Designing an antibody for a charged site on nucleoside 2-deoxyribosyltransferase

Covering a charged protein surface is costly, because each buried charge gives up water and needs a partner in return. Our site, on nucleoside 2-deoxyribosyltransferase from Candidatus Pacearchaeota, mixes that problem with another: a helix rich in glutamate, glutamine and lysine lies beside oily and aromatic side chains that call for a close fit.

The target sequence: MKIQLAYKFTGENKEELQEILQKVIELLRDKGHETYAPIFDFSYEGKTKEEIYTGTLDKLDESDAMFVLIRGEEKSEGMLVELGYAIAKKKKIILAIKKGIESRTRYYAQIIIEFRDIPDMLNKLKKLEIR

The starting antibody Fv: VH: EVQLVQSGAEVKKPGASVKVSCKASGYTFKGQFRYWVRQAPGQGLEWIGEINKNLGTKNFNEKFKSRATLTVDTSTSTAYLELSSLRSEDTAVYYCARGYSSRYWGQGTLVTVSS VL: DIQMTQSPSSLSASVGDRVTITCKASQNINNRLAWFQQKPGKAPKGLIYSASNLASGVPSRFSGSGSGTDFTLTISSLQPEDFATYYCQQSKETPYTFGQGTKVEIK

Co-folded model of the target and the binder:
């Protein structure tokens, strides 16, 4: 499958976020999937906010599934808009969410990975069959 | 496997500039941060700065910010460090690094600054 | 800037010894700590990332522990090839500072 990654971007440490997402992508690719993650694959230099916020929707149209990472209580408007779009387009939703976070996003996911910390998430993802 | 190959050793006079290249080969993630570190003879490691062209970000150790320029040529997968107004204390081996926790390192480039 | 202080600055040990090196951060860095090995004339080599995760291809005699401000690298049974200088580095916030290094010498 072609899987687009969604995550909170604004306000995050970009190096730390890339480290986490790289490990997720490596696991997904080891399972035979293709991936798209804006933090790696989109060129932000010289782009307007409109280009940044709407540019991922075209790539999402091309994908089969969306992998959503929720690590904290703070909401991401961009991620939630993309999730709404993916729901409307009937994309498969794979949700990785930190244990204890209340979110209606759980009700839209076909696959839920509830995790205590990032190593726990990665171990669960490694064992998971995604079709 | 990722390999980072740096340009060769350089000898410069005080006040000159140097430009060190770092070319990646093998599989790499697009849009990764590219890091620069130096090591003076007999001394420890000193972080110079980082660049991520895809994110449009550059961060520098303040010590170097006024004299260092970081660029990336994405078509050749090559990063560059340019250091201007060289002084003798800039004599060091300069390293590039990439990947999470600076996982991949170049072989180093010796820059000697002498009168 | 976050300062990283290593202890000891140098040590001598015999093959087979258990060696520990500590690294202290001037403020909380969570688990954002890496350990590197550097042999003379060579680039640093990553050993441990995220405080406790062994990098690919690194012998299991190396281990890392700690979180917050206090971190430890352990070599459970020192080998002749482990003669090197070891550095810690924080990656919590820029500039990503290194400790001053610990030189390990084999008796």
């Amino acid at each position: 499958m072609k899987i687009q990654l969604a995550y909170k971007f604004t306000g995050e440490n970009k190096e730390e976020l890339q480290e986490i997402l790289q490990k997720v992508i490596e696991l997904l690719r080891d399972k035979g999937h293709e991936t798209y993650a804006p933090i790696f694959d989109f060129s932000y230099e010289g782009k307007t906010k409109e280009e940044i916020y709407t540019g991922t929707l075209d790539k999402l149209d091309e994908s089969d599934a969306m992998f959503v990472l929720i690590r904290g209580e703070e909401k991401s408007e961009g991620m939630l808009v993309e999730l709404g779009y993916a729901i409307a387009k009937k994309k498969k939703i794979i949700l990785a969410i930190k244990k204890g976070i209340e979110s209606r996003t759980r009700y839209y996911a076909q696959i839920i990975i509830e995790f205590r910390d990032i190593p726990d998430m990665l171990n669960k993802l490694k064992k998971l069959e995604i079709r | 496997e990722v390999q980072l190959v740096q340009s060769g050793a350089e000898v410069k006079k005080p006040g000159a500039s140097v430009k060190v290249s770092c070319k990646a080969s093998g599989y790499t993630f697009k849009g990764q941060f590219r890091y620069w570190v130096r090591q003076a003879p007999g001394q420890g490691l000193e972080w110079i700065g980082e660049i991520n062209k895809n994110l449009g970000t550059k961060n520098f150790n303040e010590k170097f910010k006024s004299r260092a320029t970081l660029t990336v040529d994405t078509s050749t997968s090559t990063a560059y460090l340019e250091l201007s107004s060289l002084r003798s204390e800039d004599t060091a081996v300069y390293y590039c690094a990439r990947g999470y926790s600076s996982r991949y390192w170049g072989q180093g480039t010796l820059v000697t600054v002498s009168s | 800037d976050i300062q990283m202080t290593q202890s000891p600055s140098s040590l001598s040990a015999s093959v087979g010894d258990r060696v520990t090196i500590t690294c202290k951060a001037s403020q909380n860095i969570n688990n954002r700590l890496a350990w590197f090995q550097q042999k003379p004339g060579k680039a640093p080599k990553g050993l441990i990332y995220s405080a406790s995760n062994l990098a690919s291809g690194v012998p299991s005699r190396f281990s890392g522990s700690g979180s917050g401000t206090d971190f430890t690298l352990t070599i459970s049974s020192l080998q002749p090839e482990d003669f090197a200088t070891y550095y810690c580095q924080q990656s919590k916030e820029t500039p990503y500072t290194f400790g001053q290094g610990t030189k390990v010498e084999i008796k």

Every structure and every change in binding here comes from prediction, not measurement. H: and L: mark the antibody's heavy and light chains, each numbered sequentially, and residues without a prefix belong to the target. Each candidate is compared with the parent, the best design so far.

1. The first candidate combines H:Phe29→Leu, L:Asn30→Asp and L:Lys92→Tyr. H:Phe29, in CDR-H1, rests against Gln22 and Phe40, while neither light-chain residue has a lasting contact. The set is computed to be unfavorable. No reliable pose emerges, so the contacts cannot say which mutation matters.

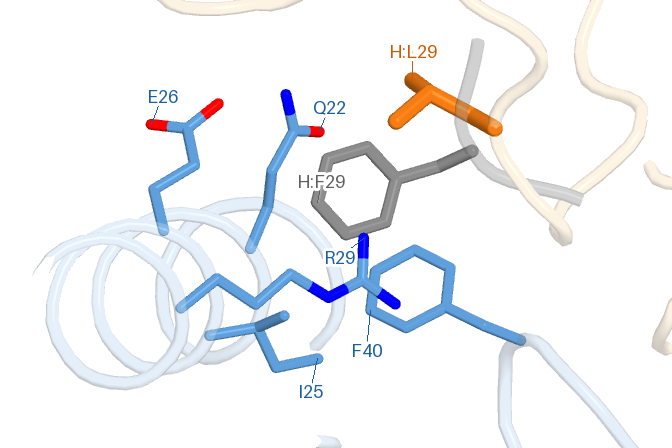
H:Phe29→Leu near Gln22, Ile25 and Phe40, with the old side chain gray, the new one orange and target residues blue. Dashes in these pictures mark polar contacts in a single prediction; the description keeps to bonds found in a majority of the models.

2. Next come H:Phe33→Tyr, L:Arg32→Glu and L:Tyr96→Phe. H:Phe33 lies against Lys14, Glu15 and Gln18; L:Arg32 grazes Glu16, and L:Tyr96 grazes Asn13. The calculation strongly disfavors this candidate and leaves its placement uncertain. Putting a glutamate near Glu16 may create repulsion.

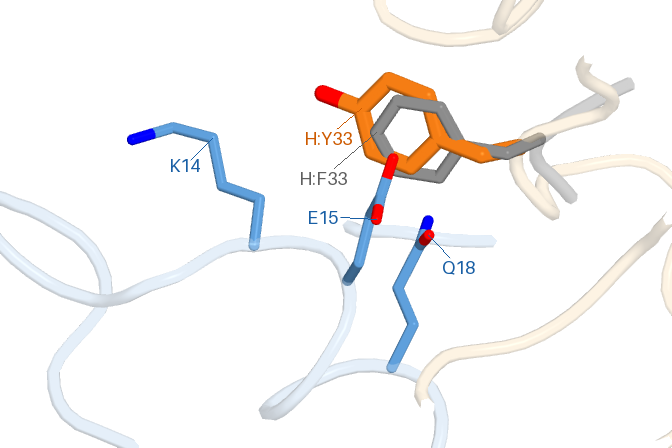
H:Phe33→Tyr beside Lys14, Glu15 and Gln18.

3. H:Gly31→Ser alters a residue whose backbone hydrogen-bonds to Gln18, and L:Tyr49→His alters a framework residue with no regular partner. Binding is predicted to weaken sharply, with no dependable pose. Glycine may allow a backbone shape or close approach that a side chain prevents.

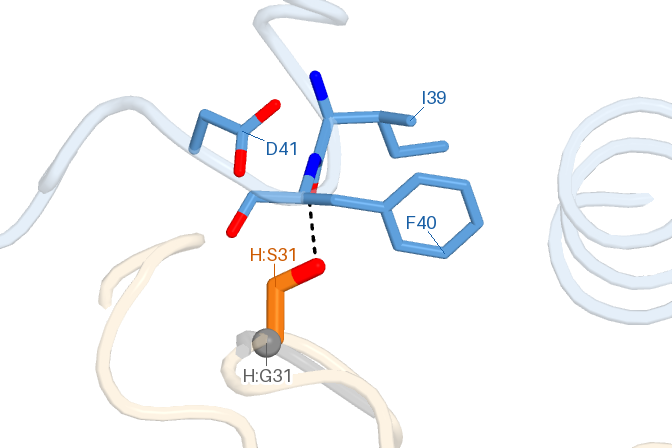
H:Gly31→Ser with Ile39, Phe40 and Asp41.

4. This candidate carries H:Tyr27→Arg, H:Phe33→Gly and H:Glu50→Pro. Only H:Phe33 consistently meets the target, along Lys14, Glu15 and Gln18. The trio badly underperforms in silico, and its binding mode is unresolved. Losing the ring could leave a gap, and proline could distort the base of CDR-H2.

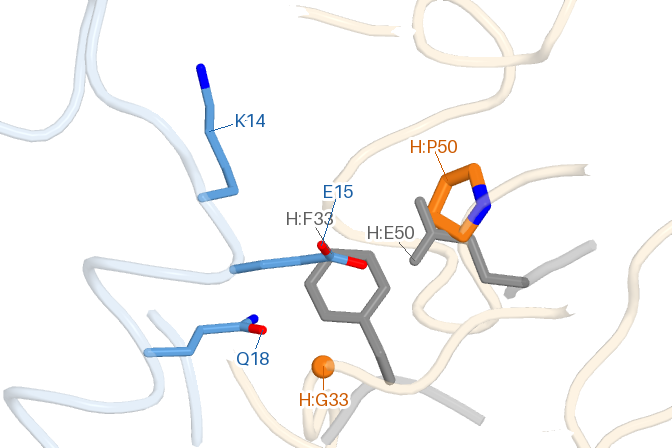
H:Phe33→Gly and H:Glu50→Pro near Lys14, Glu15 and Gln18.

5. Here the mutations are H:Thr57→Ile, H:Ser101→Gly and L:Ser91→Asn. H:Ser101, in CDR-H3, makes a backbone hydrogen bond to Glu19; the other two have no persistent contact. The candidate is predicted to strengthen binding and becomes the parent. H:Ile57 brushes Lys14 and L:Asn91 brushes Asn13. H:Gly101 loses the hydrogen bond, but H:Arg103 gains a salt bridge to Glu19 and H:Tyr100 now reaches Glu15. Glycine may let the loop settle better against the acidic helix, though its effect is not isolated.

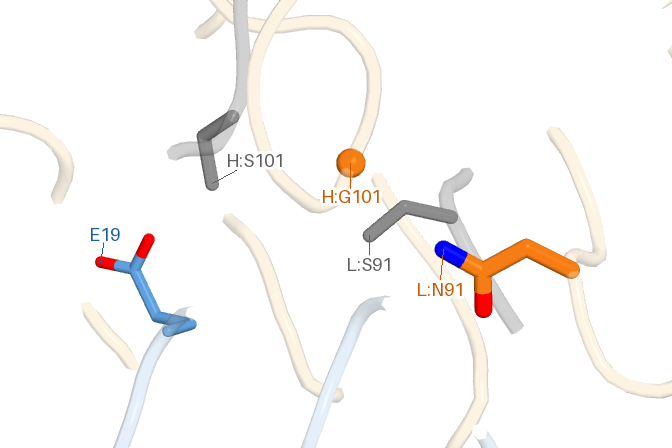
H:Ser101→Gly and L:Ser91→Asn, shown with Glu19.

6. H:Asn54→Arg and H:Leu55→Val change neighbors in CDR-H2. H:Asn54 shares a backbone-to-backbone hydrogen bond with Tyr44, and H:Leu55 nestles among Phe9, Lys14, Ile39 and Tyr44. The pair is predicted to destabilize the complex greatly, and no clear pose is found. Arginine may crowd the target's backbone, while valine may be too short to fill the hydrophobic patch.

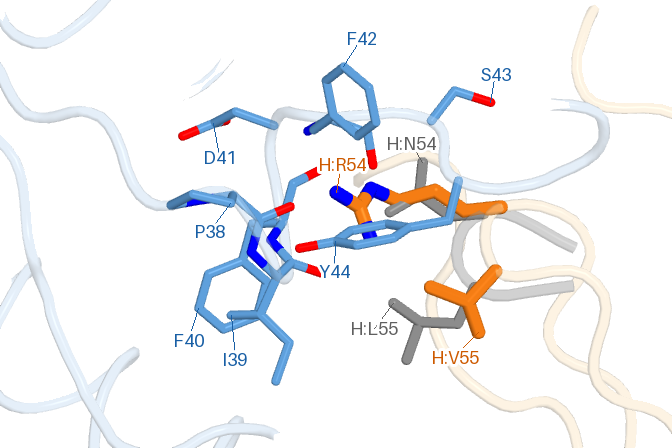
H:Asn54→Arg and H:Leu55→Val beside the stretch from Pro38 to Tyr44.

7. H:Leu55→Arg targets the same patch, together with L:Tyr49→Trp and L:Asn91→Gly. In this parent L:Tyr49 hydrogen-bonds to Lys23, and L:Asn91 lightly meets Asn13. The result is computed to be highly unfavorable, without a trustworthy pose. A positive charge probably sits poorly among oily groups and next to Lys14, and tryptophan lacks tyrosine's hydroxyl.

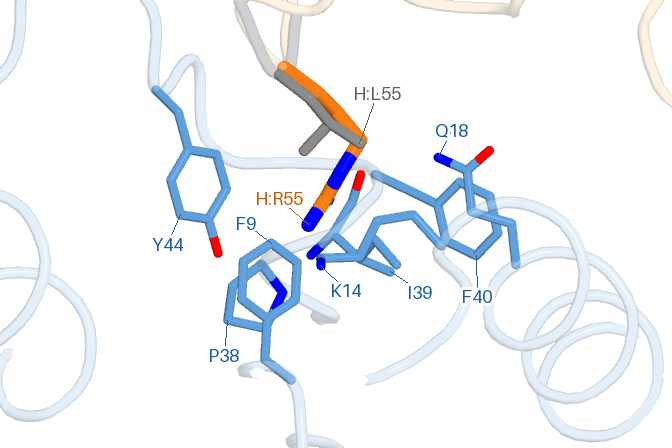
H:Leu55→Arg among Phe9, Lys14, Ile39 and Tyr44.

8. The next set is H:Phe33→His, H:Asn54→Tyr and L:Tyr96→Ser. The old residues respectively cover Lys14 and Glu15, pair with the Tyr44 backbone, and hydrogen-bond to Glu15. This candidate falls far short of the parent in silico and cannot be placed reliably. Two of the mutations may strip cover from Glu15, with serine likely too short to keep the hydrogen bond.

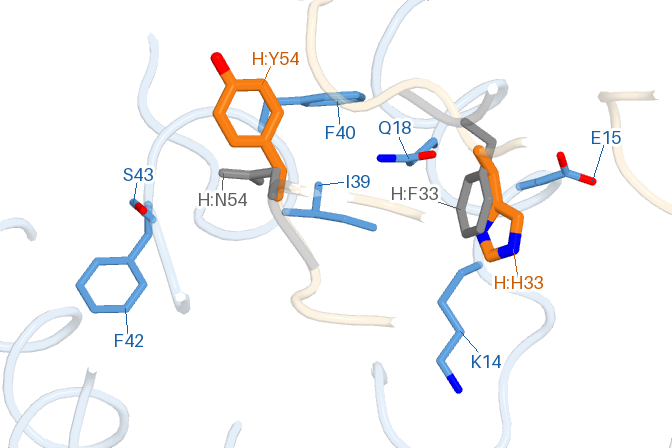
H:Asn54→Tyr and H:Phe33→His near Lys14, Glu15, Ile39 and Phe40.

9. H:Phe29→Thr, H:Tyr100→Lys and H:Arg103→Ser span two loops. H:Phe29 now contacts Gln22, Ile25, Glu26 and Phe40; H:Tyr100 lies across Glu15, Glu16 and Glu19; H:Arg103 pairs with Glu19. The calculation heavily disfavors the set and settles on no pose. Lysine looks suited to three glutamates, but its charge may not make up for the broad surfaces of two lost rings.

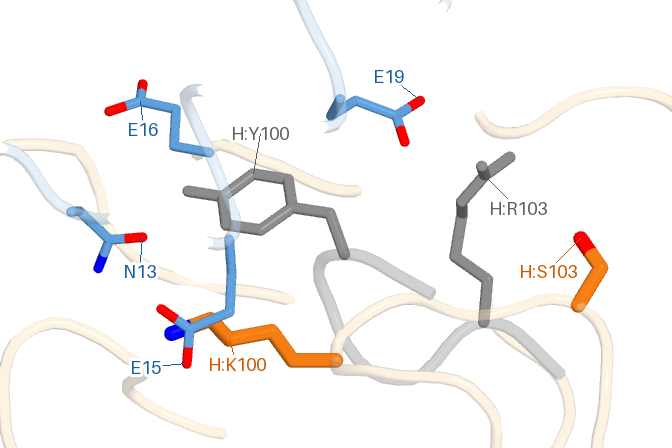
H:Tyr100→Lys and H:Arg103→Ser facing Glu15, Glu16 and Glu19.

10. H:Phe29→Leu returns with H:Asn54→Thr and H:Gly56→Lys. H:Phe29 holds the patch around Phe40, H:Asn54 bonds to the Tyr44 backbone, and H:Gly56 skims Glu45. Binding is predicted to weaken. H:Leu29 keeps Gln22 and Phe40, and H:Lys56 leans on Tyr44 and Glu45. H:Thr54, however, only brushes Pro38, Ile39, Phe40, Phe42 and Tyr44. The missing backbone hydrogen bond may outweigh what lysine adds.

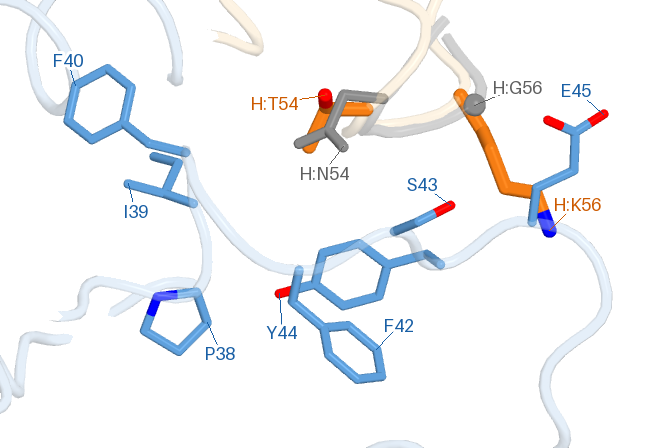
H:Asn54→Thr and H:Gly56→Lys near Phe40, Tyr44 and Glu45.

11. H:Glu50→Asp shortens an acid that sits close to the like charge of Glu15, and H:Asn54→Gly removes the side chain from Tyr44's backbone partner. The pair is computed to be very unfavorable, and its pose is uncertain. Aspartate retains the negative charge, while glycine may loosen the loop. The asparagine side chain, which bonds to the Phe40 backbone in the starting design, may help position it.

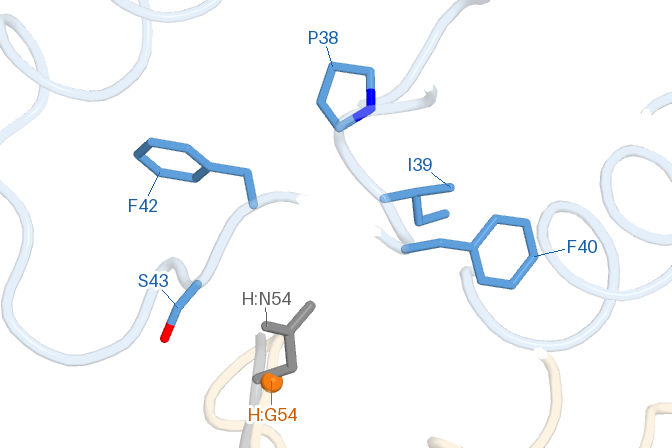
H:Asn54→Gly beside Ile39, Phe40, Phe42 and Ser43.

12. This candidate has H:Gly31→Tyr, H:Tyr100→His and L:Tyr96→Gly. The parent uses these positions for a backbone bond to Gln18, contact with the three helix glutamates, and a hydrogen bond to Glu15. A large loss of binding is predicted, with no credible pose. Plausibly, bulk arrives where there is little room and disappears where the helix needs cover.

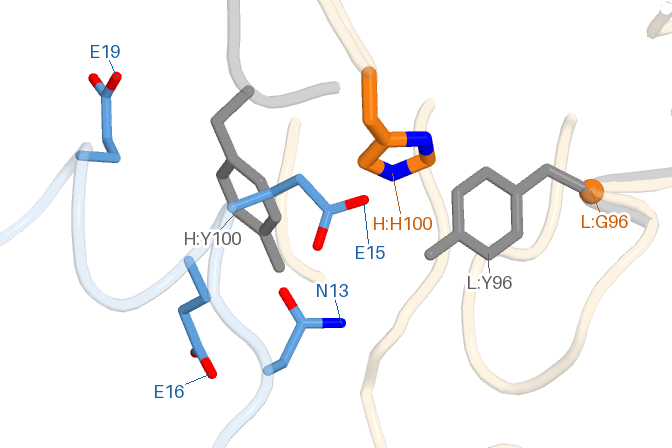
H:Tyr100→His and L:Tyr96→Gly near Asn13, Glu15, Glu16 and Glu19.

13. H:Phe33→Trp and H:Asn54→Arg enlarge the residues that meet Lys14 and Glu15 on one side and the Tyr44 backbone on the other. The candidate underperforms by a wide margin in silico, and its position is unresolved. Crowding is possible, but smaller replacements at both positions have also appeared in disfavored candidates, which suggests a need for specific shapes.

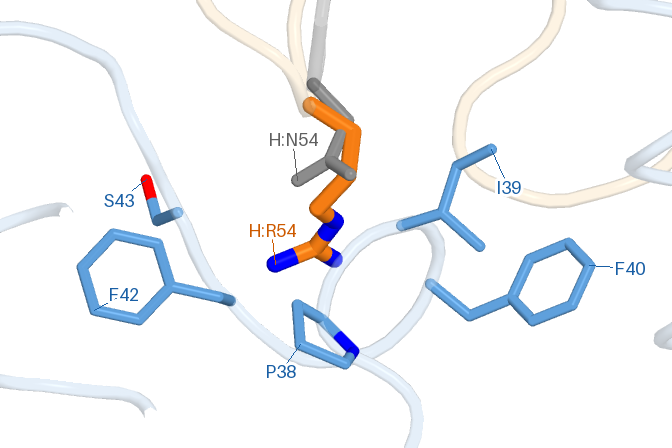
H:Asn54→Arg beside Ile39, Phe40, Phe42 and Ser43.

14. H:Phe29→Tyr adds a hydroxyl to the ring near Ile25 and Phe40. With it come H:Asn54→Ser, at the Tyr44 backbone bond, and H:Arg103→Glu, at the Glu19 salt bridge. These are predicted to destabilize the complex severely, and no firm pose results. The charge reversal could repel Glu19, although either other mutation may contribute.

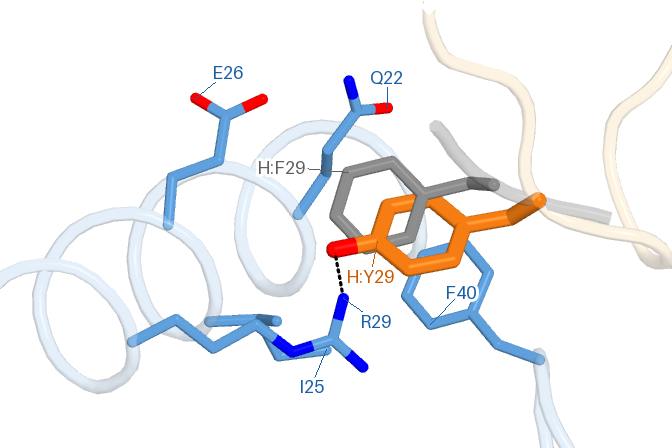
H:Phe29→Tyr near Gln22, Ile25, Glu26, Arg29 and Phe40.

15. Now we have H:Asn52→Ile, H:Lys53→Leu and H:Tyr100→His. H:Asn52 just reaches Gln18, H:Lys53 forms a salt bridge with Glu45, and H:Tyr100 spans the helix glutamates. The calculation strongly disfavors this candidate and gives no reliable arrangement. Leucine cannot pair with Glu45, and histidine probably covers less of the helix.

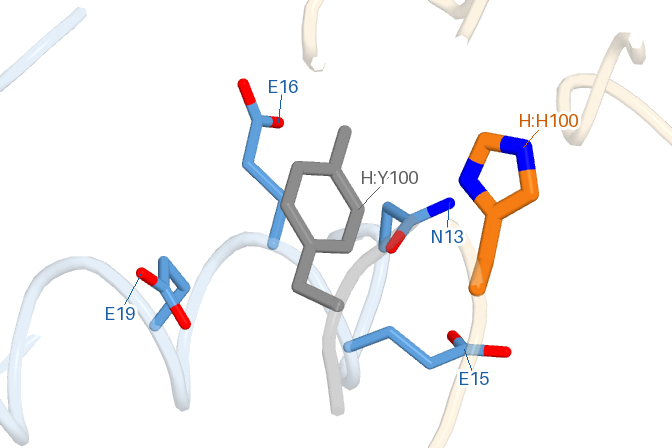
H:Tyr100→His facing Glu15, Glu16 and Glu19.

16. H:Phe29→Leu appears with L:Asn53→Thr and L:Ala55→Gln. H:Phe29 contacts Gln22, Ile25, Glu26 and Phe40, whereas the two CDR-L2 residues have no lasting partners. This candidate outperforms the parent in silico and replaces it. H:Leu29 keeps all but Glu26, and the new light-chain residues still make no steady contact. H:Phe33 regains Gln18, H:Asn54 meets Ser43, and H:Tyr100 trades Glu15 and Glu16 for Lys23. The H:Arg103 salt bridge disappears, so it seems dispensable. Leucine appears adequate for this hydrophobic patch, but it also featured in two disfavored candidates and cannot be credited with the gain.

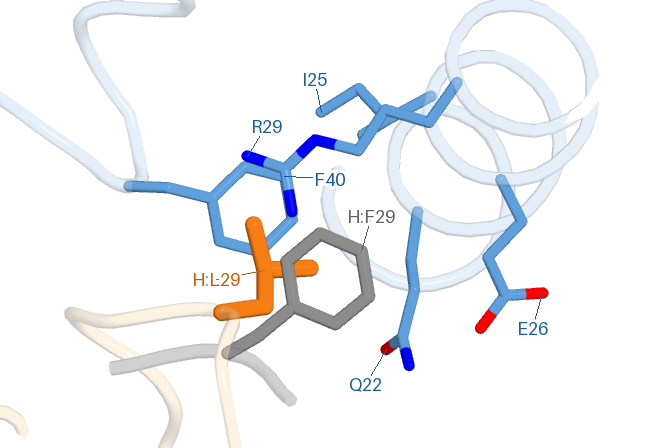
H:Phe29→Leu among Gln22, Ile25, Glu26, Arg29 and Phe40.

17. H:Ser102→Leu changes a CDR-H3 residue with no regular contact, and L:Lys92→Tyr changes a CDR-L3 residue that grazes Asn13. The pair is computed to be favorable and is carried forward. Neither new side chain steadily touches the target. Elsewhere, the H:Thr28 backbone gains a hydrogen bond to Arg29, and H:Tyr100 returns from Lys23 to Glu15 and Glu16. An indirect effect on loop shape is possible, but the contacts do not establish a cause.

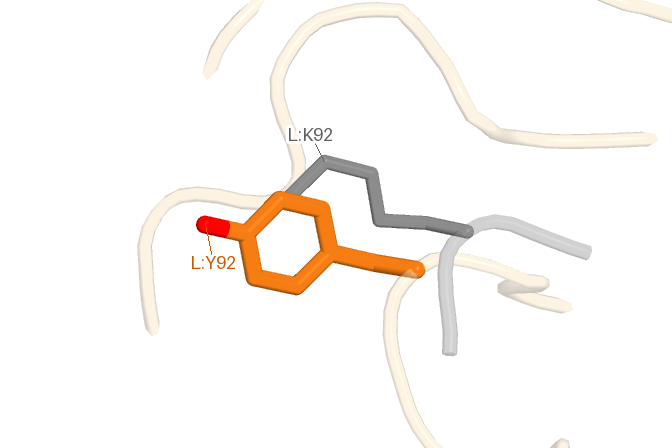
L:Lys92→Tyr, with no target residue near enough to be drawn.

Candidate 17 is the best design overall and is predicted to bind far better than the start, though its modelled interface is only moderately certain. It carries H:Phe29→Leu, H:Thr57→Ile, H:Ser101→Gly, H:Ser102→Leu, L:Asn53→Thr, L:Ala55→Gln, L:Ser91→Asn and L:Lys92→Tyr.

Its sequence: VH: EVQLVQSGAEVKKPGASVKVSCKASGYTLKGQFRYWVRQAPGQGLEWIGEINKNLGIKNFNEKFKSRATLTVDTSTSTAYLELSSLRSEDTAVYYCARGYGLRYWGQGTLVTVSS VL: DIQMTQSPSSLSASVGDRVTITCKASQNINNRLAWFQQKPGKAPKGLIYSASTLQSGVPSRFSGSGSGTDFTLTISSLQPEDFATYYCQQNYETPYTFGQGTKVEIK

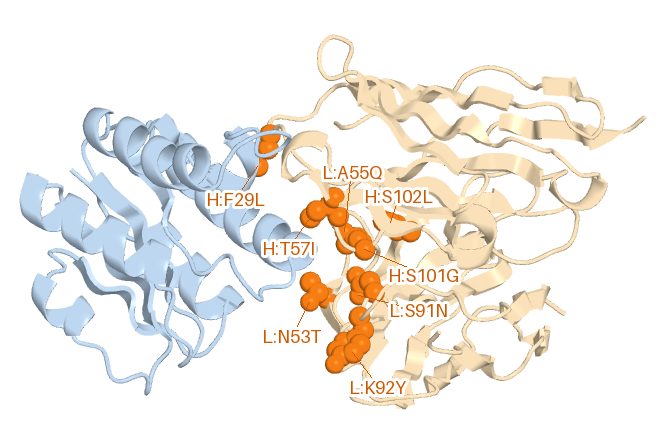
The final complex, with the target pale blue, the antibody pale orange and side chains that differ from the start as orange spheres.

What does this target want? Since mutations came in groups, single-position preferences are inferences. The predictions favor hydrophobic side chains at two anchors: H:Leu55 among Phe9, Lys14, Ile39 and Tyr44, and leucine or phenylalanine at H:29 against Gln22, Ile25 and Phe40. They favor keeping H:Gly31 for its backbone bond to Gln18, and H:Asn54 for hydrogen bonds to the Phe40 and Tyr44 backbones.

Along the charged helix, they favor aromatic rings. H:Phe33 covers Lys14 and Glu15, H:Tyr100 spans three glutamates, H:Tyr35 and L:Tyr96 hydrogen-bond to Glu15, and L:Tyr49 bonds to Glu19 and Lys23. Positive charges complete the interface, with H:Lys53 paired to Glu45 and L:Arg32 to Glu16.

The predictions argue against replacing H:Gly31, H:Phe33, H:Asn54 or H:Leu55, shrinking the contact tyrosines, or adding acids opposite the glutamates. The favored candidates leave that core intact and mostly vary the residues around it.